User: The target is a DUF1801 domain-containing protein from Rhodobacterales, possibly just one domain of it, and the binder is an antibody Fv.

Target: MAKTTQKTNATQPTNATQPTQADPRAFCNSVTHPGRREDALRLLDLFSKTTGYAPTMWAPSIIGFGRYHYTYASGREGDHLATGFSPRKANMVVYIMPGYTDFSHILARLGPHKLGKSCLYLGRLSKIDEAVLAELIRAGLEDLATRWAIHPQ

Starting Fv: VH: QVQLQESGPGLVKPSETLSLTCTVSGGSISDYKWSWIRQPPGKGLEWIGYIYYRRSTNYNPSLKSRVTISVDTAKNQFSLNLNSVTAADTAVYYCARSNNIIILFPEPTDPINVWGQGTPVTVSS VL: DIVMTQSPLSLPVTPGEPASMSCRSSQSLVDKEGYSFLDWYLQKPGQSPQLLIYLASKRFSGVSDRFSGSGSGTNFTLKISRVEAEDVGVYYCMQNYTRSRTFGPGTKVDIK

Folding the sequences together gives this model.
């Protein structure tokens, strides 16, 4: 078959993580699965309240809160979202930057998740403790701030 | 979708300043590293430098004393000035953009993945 | 200053056969997470360079799976599993480890 039924040939045209001018709330409302859409809208409010930052879209489909400019001894540099989330087909991704600190003492109280390097993968928000998630977001920002300055935008 | 187009004079006299402009369409100049690269006839690629708007400007050490890269956000353009040119500066000049590439964690790489078509510049009396 | 070298500088190839070329850096390009910041570009005759491989081994979007990169630290290899006529051109490696980018001198691939 020239075309698969569940896998699209439409990969992300860039692998870039860059801010865009797209409206984050419009993006969340465009999520077709009702559960994922509901959870995306709840996270939009949770992150806004917890961080005090306005949301910004980051390509390809990340809603980011805050921004930092990293630099390394080699001279490599760039900008990245400080924290955020990405509603995906299979799960909800939450970004806790930069991924060097062990937060197992908070994660043990969160509820079901899978851990990545600088992110975690969630199912439905109804399965987790949102107050603990807010605690994790704050702890992540405090840790990141010890390394690089965080800006609202 | 983003396109880069170099423009400027094809002939420059020795000791003068080479000035080139890159016009960016289909994207904003504010969020990327924008590079100039050159290639002398029959020779390899030489990175000249990049500008990362409002963050940094970095130049090839061998050219640093003669090079300025700047941005005009109103025109969505970035430019190269190379002072005191000699015949050794004869080359095809490319403008280019680097994109951050997402990997498993937030330490992205940013290869040069969008290139202009290149513009030949000859330095001759 | 990171110096990049490539060998061979000229690589005659036969269509349908594999081809291999190497790139070396004067210092390590590996970060603390084990990623090597080495990119490969192809410049076809009369064209602008195009990105093939980043982070030593990762194919850029749209690049044929006939191309593969390998290596770490200071020694890197680009392989073409089956050469096609369209693969003719000059292959450049570039270090992307520091703020200053450095290209190798290129390997010119021609049909025998």

Where does it sit?

Expert: It covers a strand region bearing target Arg67, Arg76, Glu77 and Asp79, plus loops around Gln18 and Lys117. HC and LC mark the binder's heavy and light chains, each numbered sequentially. All structures and binding effects here are computed, not measured. Each variant is compared with the reference, the best design so far.

User: What does HC Leu104Asp/Glu107Gly with LC Ser36Asn do?

Expert: The modelled interface improves, and this variant becomes the reference. The pose shifts, and in CDR-H3, position 104 trades a faint contact with target Lys117 for faint ones with Cys119 and Tyr121. Gly107 gives up packing on target Tyr72 and a salt bridge to Arg76, while LC 36 stays out of steady contact. These contacts don't explain the gain.

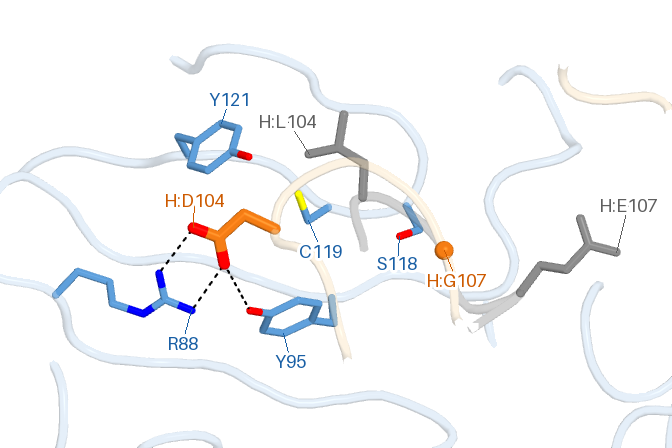
HC Leu104Asp/Glu107Gly near target Cys119 and Tyr121, with old side chains gray, new ones orange and target residues blue. Only one of the repeated predictions is pictured each time, with dashes for its possible hydrogen bonds; only those that persist from model to model count as bonds in the text.

User: How about HC Ser56Thr/Phe105Leu with LC Tyr97Ile?

Expert: It is predicted to be harmful. Thr56 in CDR-H2 keeps the hydrogen bond to target Glu77, but Leu105 in CDR-H3 loses the packing on Lys117, and Ile97 in CDR-L3 no longer rests against Ser74 and Arg76. Losing either aromatic ring could be responsible.

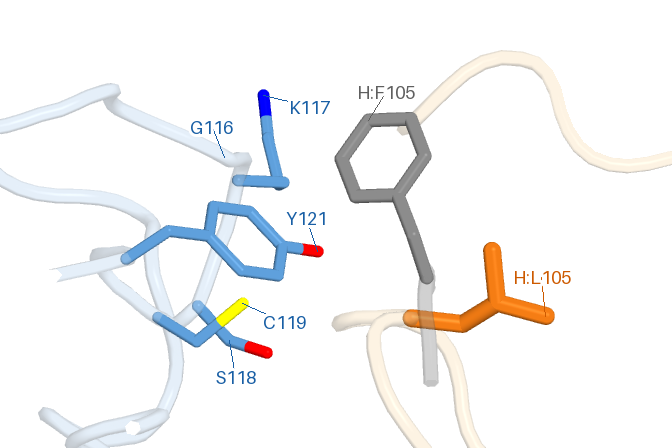
HC Phe105Leu beside target Lys117 and Ser118.

User: And HC Asp31Phe/Asn58Leu/Ile101Val?

Expert: That is a predicted loss, with a shifted pose. In CDR-H1, Phe31 lies against target Pro19 and Arg67 but cannot form aspartate's salt bridge to that arginine. Leu58 loses a slight contact with target Glu77, and Val101 no longer reaches Ala16. The missing charge pair is one plausible cause.

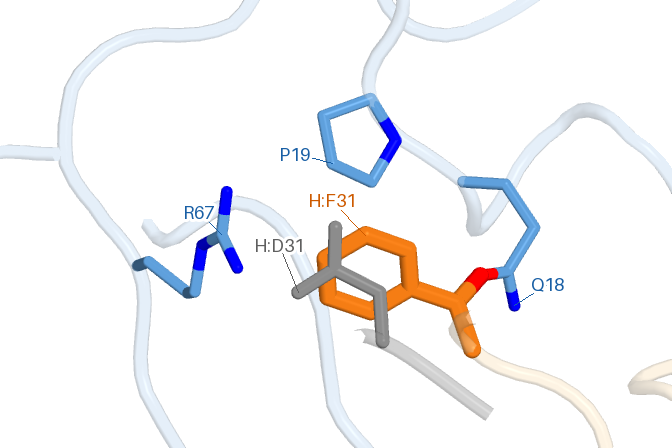
HC Asp31Phe beside target Pro19 and Arg67.

User: What happens with HC Arg55Phe and LC Asp31Glu/Tyr54Val?

Expert: The modelled interface deteriorates sharply. Phe55 in CDR-H2 still lies on target His69 but loses the salt bridge to Asp79, and Glu31 in CDR-L1 loses the one to Arg76. Framework position LC 54 has no steady contact either way. The pose moves, perhaps because those charge pairs help to place it.

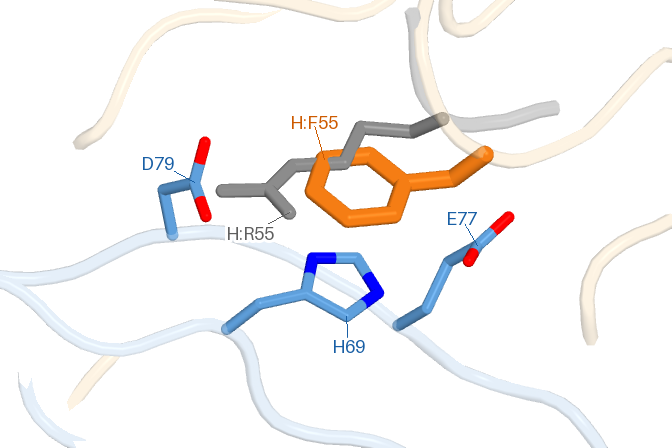
HC Arg55Phe near target His69 and Asp79.

User: What about HC Asp31Glu/Arg55His/Phe105Trp?

Expert: These are predicted to be tolerated, leaving the reference unchanged. Glu31 preserves the salt bridge to target Arg67, though it nears the like-charged Asp79. His55 hydrogen-bonds to target His69 and Asp79, suggesting that a polar partner can stand in for arginine. Trp105 still leans on target Lys117 and adds a backbone hydrogen bond to Ser118.

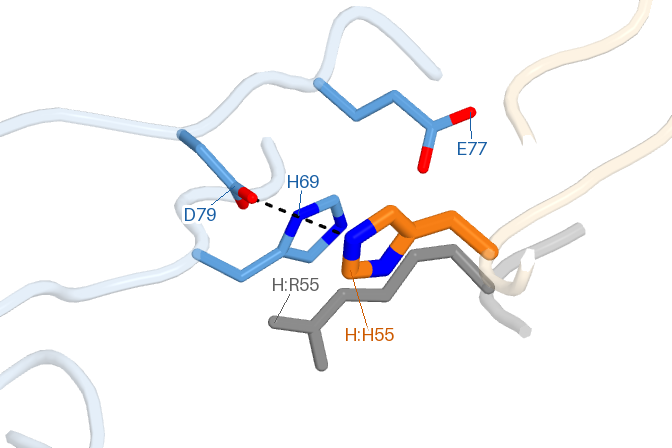
HC Arg55His near target His69 and Asp79.

User: How does HC Arg55Gly/Asp104Gly/Phe105Met fare?

Expert: It is predicted to be very damaging. No reliable pose emerges, so the new contacts are unknown. The substitutions remove the arginine paired with target Asp79, the aspartate near Tyr121 and the ring on Lys117. The glycines may also loosen the loops, but no single substitution can be blamed.

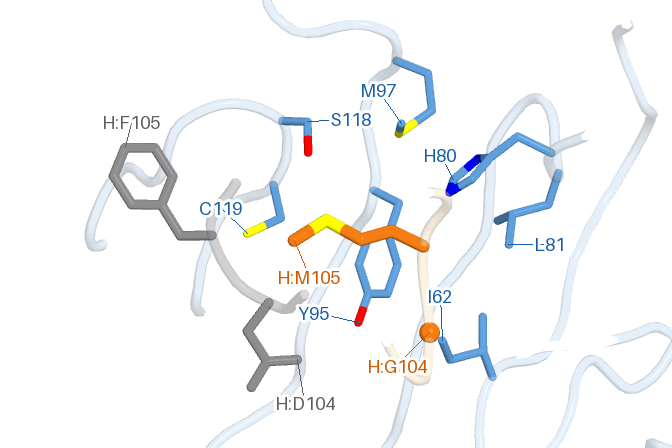
HC Asp104Gly/Phe105Met laid onto the reference pose near target Met97, Ser118 and Cys119.

User: What of HC Thr57Arg/Ile102Phe/Asn113Ser?

Expert: This is a predicted gain, and all three are carried forward. In CDR-H3, Ile102 contacts target Thr17, Ile62, His80, Leu81 and Tyr95, whereas Phe102 sits against Thr17, His80, Tyr95 and Cys119. The pose shifts, and HC Asp104 now engages target Gly116 and Lys117. Positions 57 and 113 make no steady contact, so the ring's fit among aromatic neighbours is a likely, though unisolated, cause.

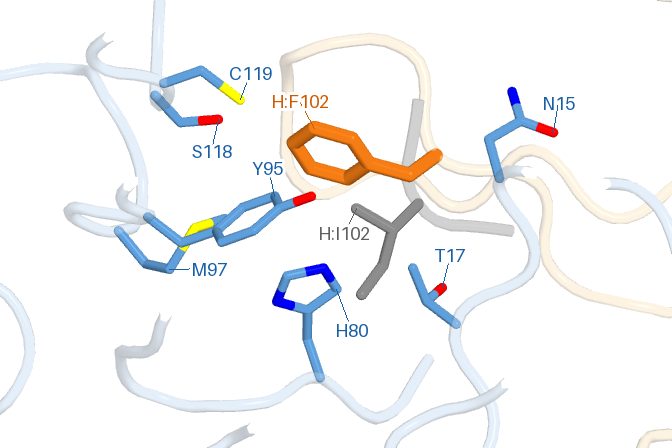
HC Ile102Phe among target Thr17, His80, Tyr95 and Cys119.

User: And HC Phe105Met alone?

Expert: It is predicted to be advantageous and joins the reference. Phe105 by now only grazes target Tyr100 and Ser118, while Met105 makes a backbone hydrogen bond to Ser118. HC Asn100 also gains a bond to the backbone of target Asp79, HC Phe102 reaches Met97, and HC Asp104 bonds to Tyr121. The flexible side chain may let CDR-H3 settle, which suggests that the earlier loss with Met105 came from the accompanying glycines or the different background.

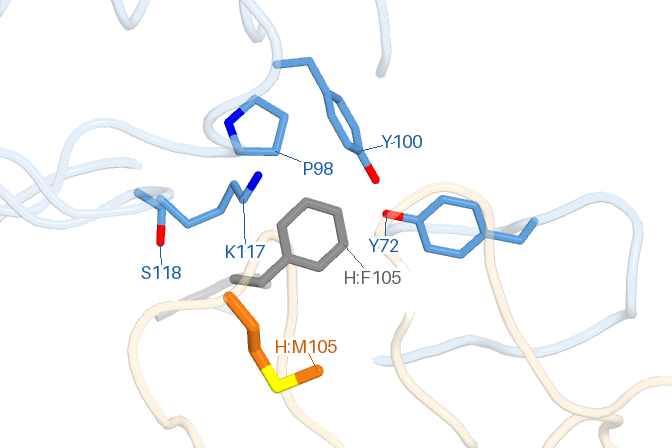
HC Phe105Met near target Tyr100 and Ser118.

User: What follows from HC Lys33Asn/Asn99Asp with LC Arg99Phe?

Expert: A large loss is predicted. Lys33 in CDR-H1 lies along target Glu77 and bonds to its backbone, whereas the shorter asparagine has no steady contact. HC Asp99 loses a light touch on target Gln18, and LC Phe99 trades contact with Gly75 for a backbone bond to Ala73. The pose shifts, breaking the bond from HC Tyr50 to target Glu77. Removing positive charge near this glutamate may contribute.

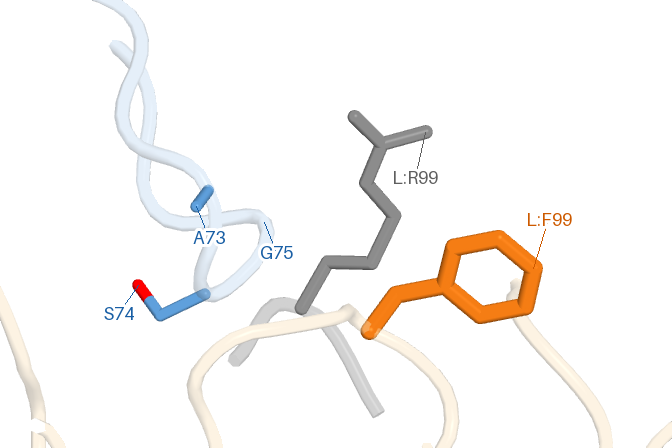
LC Arg99Phe beside target Ala73, Ser74 and Gly75.

User: What if HC Asp104Leu restores the original residue?

Expert: That is predicted to be strongly harmful. Asp104 hydrogen-bonds to target Tyr121 and the backbone of Lys117, Ser118 and Cys119. Leucine's side chain cannot accept hydrogen bonds and merely brushes Lys117 and Ser118. The bonds from HC Asn100 to Asp79 and HC Met105 to Ser118 vanish too, so the aspartate appears to anchor the loop.

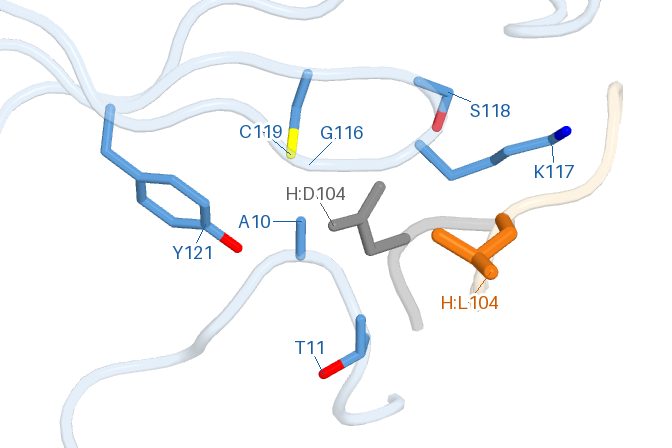
HC Asp104Leu against target Gly116 to Cys119 and Tyr121.

User: How about HC Phe102Tyr?

Expert: The modelled interface deteriorates greatly. Phe102 nestles among target His80, Tyr95, Met97 and Cys119, but Tyr102 holds no steady contact. The pose shifts, and HC Asp104 loses contacts with target Gly116 and Lys117. The pocket probably lacks room or a partner for the added hydroxyl.

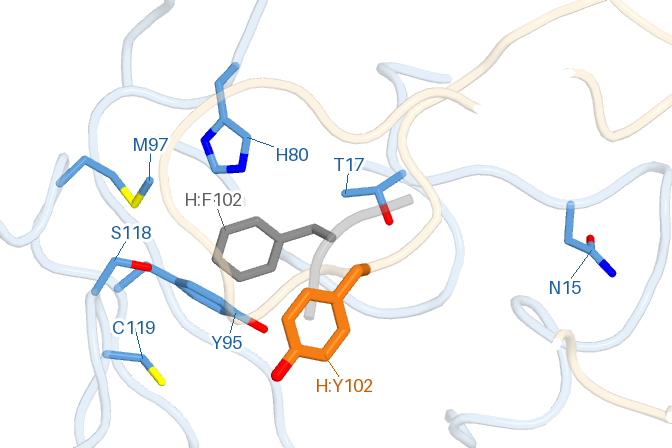
HC Phe102Tyr near target His80, Tyr95, Met97 and Cys119.

User: And HC Asp31Tyr?

Expert: It is predicted to be damaging. Tyrosine lies against target Pro19 and Arg67 and hydrogen-bonds to the latter, but the salt bridge is gone, and HC Phe102 loses touch with Tyr95 and Met97. Together with the phenylalanine and glutamate variants, this suggests that an acid suits the position better than a ring.

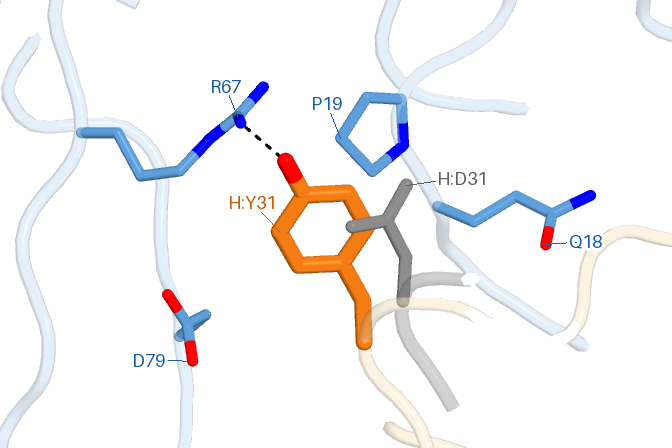
HC Asp31Tyr beside target Pro19 and Arg67.

User: What does HC Tyr50Trp do?

Expert: It is predicted to be harmless, with no clear gain, so the reference keeps tyrosine. This CDR-H2 position exchanges a hydrogen bond to target Glu77 for packing against it, and HC Asn58 also loses its bond there. The larger ring may compensate.

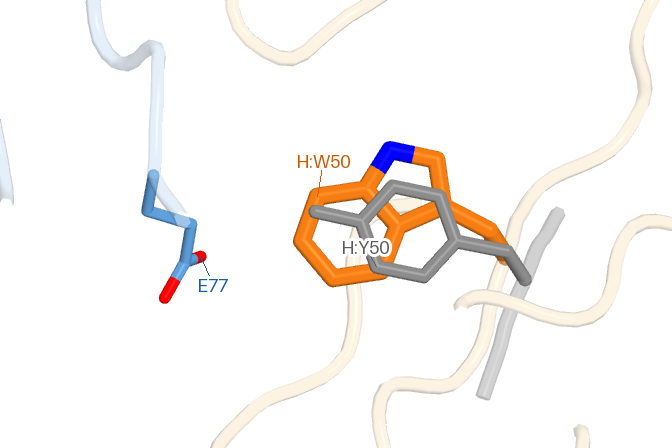
HC Tyr50Trp beside target Glu77.

User: What about LC Ser61Arg?

Expert: A loss is predicted. Ser61 in CDR-L2 fits against target Thr14, which arginine only skims. Elsewhere, HC Phe102 loses target Cys119, and HC Asp104 loses contacts with Gly116 and Lys117. The bulkier residue may disturb how CDR-H3 sits, though the link is indirect.

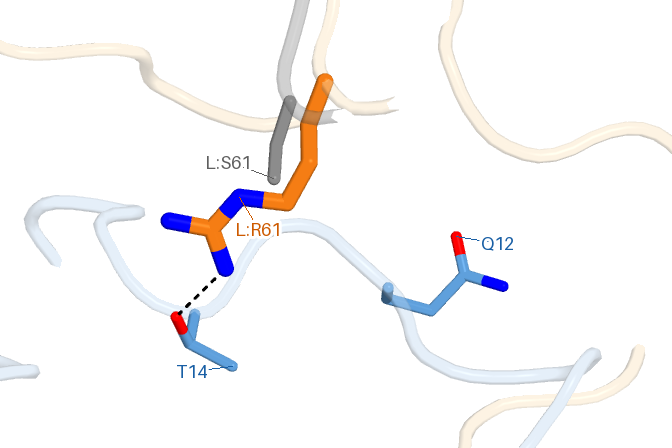
LC Ser61Arg near target Gln12 and Thr14.

User: How does HC Arg55Gly/Asn100Ile/Phe102Ile fare?

Expert: It is predicted to be severely damaging. Gly55 loses target His69 and Asp79. Ile100 in CDR-H3 keeps the backbone bond to Thr17 but replaces the hydrogen bond to Asp79's backbone with packing on that residue. Ile102 only grazes Thr17 and His80, and the pose shifts. Any of these losses could contribute.

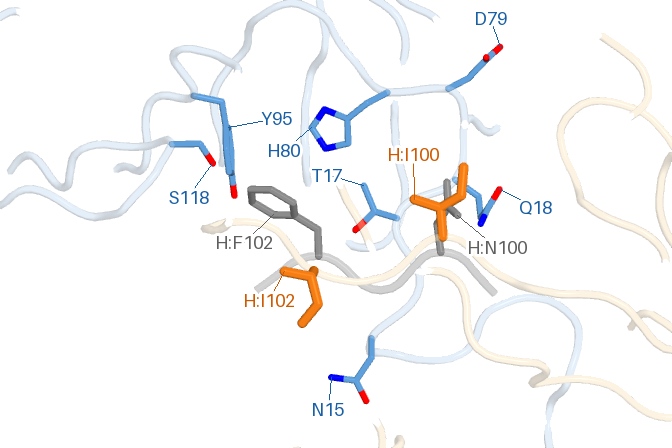
HC Asn100Ile/Phe102Ile near target Thr17, Asp79, His80 and Tyr95.

User: Which design is best overall?

Expert: It is the one carrying HC Thr57Arg/Ile102Phe/Leu104Asp/Phe105Met/Glu107Gly/Asn113Ser and LC Ser36Asn. It is predicted to be far better than the start, with a confidently modelled interface.

Final Fv: VH: QVQLQESGPGLVKPSETLSLTCTVSGGSISDYKWSWIRQPPGKGLEWIGYIYYRRSRNYNPSLKSRVTISVDTAKNQFSLNLNSVTAADTAVYYCARSNNIFIDMPGPTDPISVWGQGTPVTVSS VL: DIVMTQSPLSLPVTPGEPASMSCRSSQSLVDKEGYNFLDWYLQKPGQSPQLLIYLASKRFSGVSDRFSGSGSGTNFTLKISRVEAEDVGVYYCMQNYTRSRTFGPGTKVDIK

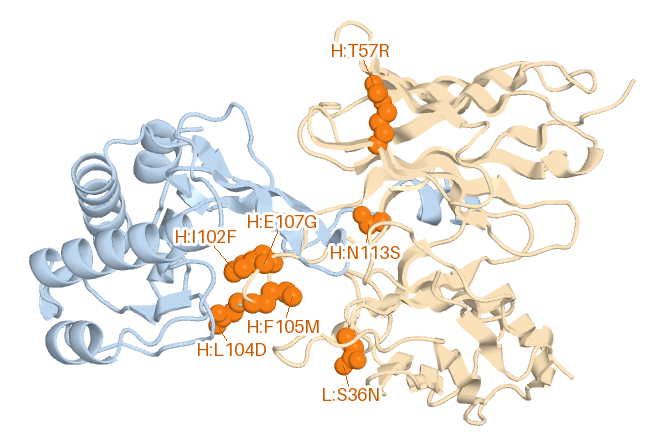
The final complex, with the target pale blue, the binder pale orange and changed side chains as orange spheres.

User: What does this target want from a binder?

Expert: The predictions favor a CDR-H3 with phenylalanine at HC 102, against target His80, Tyr95, Met97 and Cys119, and aspartate at HC 104, bonding to Tyr121 and the backbone from Lys117 to Cys119. In that setting, methionine suits HC 105 better than phenylalanine.

Around this core, they favor an acid at HC 31 for target Arg67 and a small residue at LC 61. Less certainly, because the substitutions come in groups, they favor arginine or histidine at HC 55 for target Asp79 and lysine at HC 33 beside Glu77. HC 50 accepts tyrosine or tryptophan.

They argue against tyrosine at HC 102, leucine at HC 104, aromatic rings at HC 31, arginine at LC 61 and, tentatively, glycine or phenylalanine at HC 55.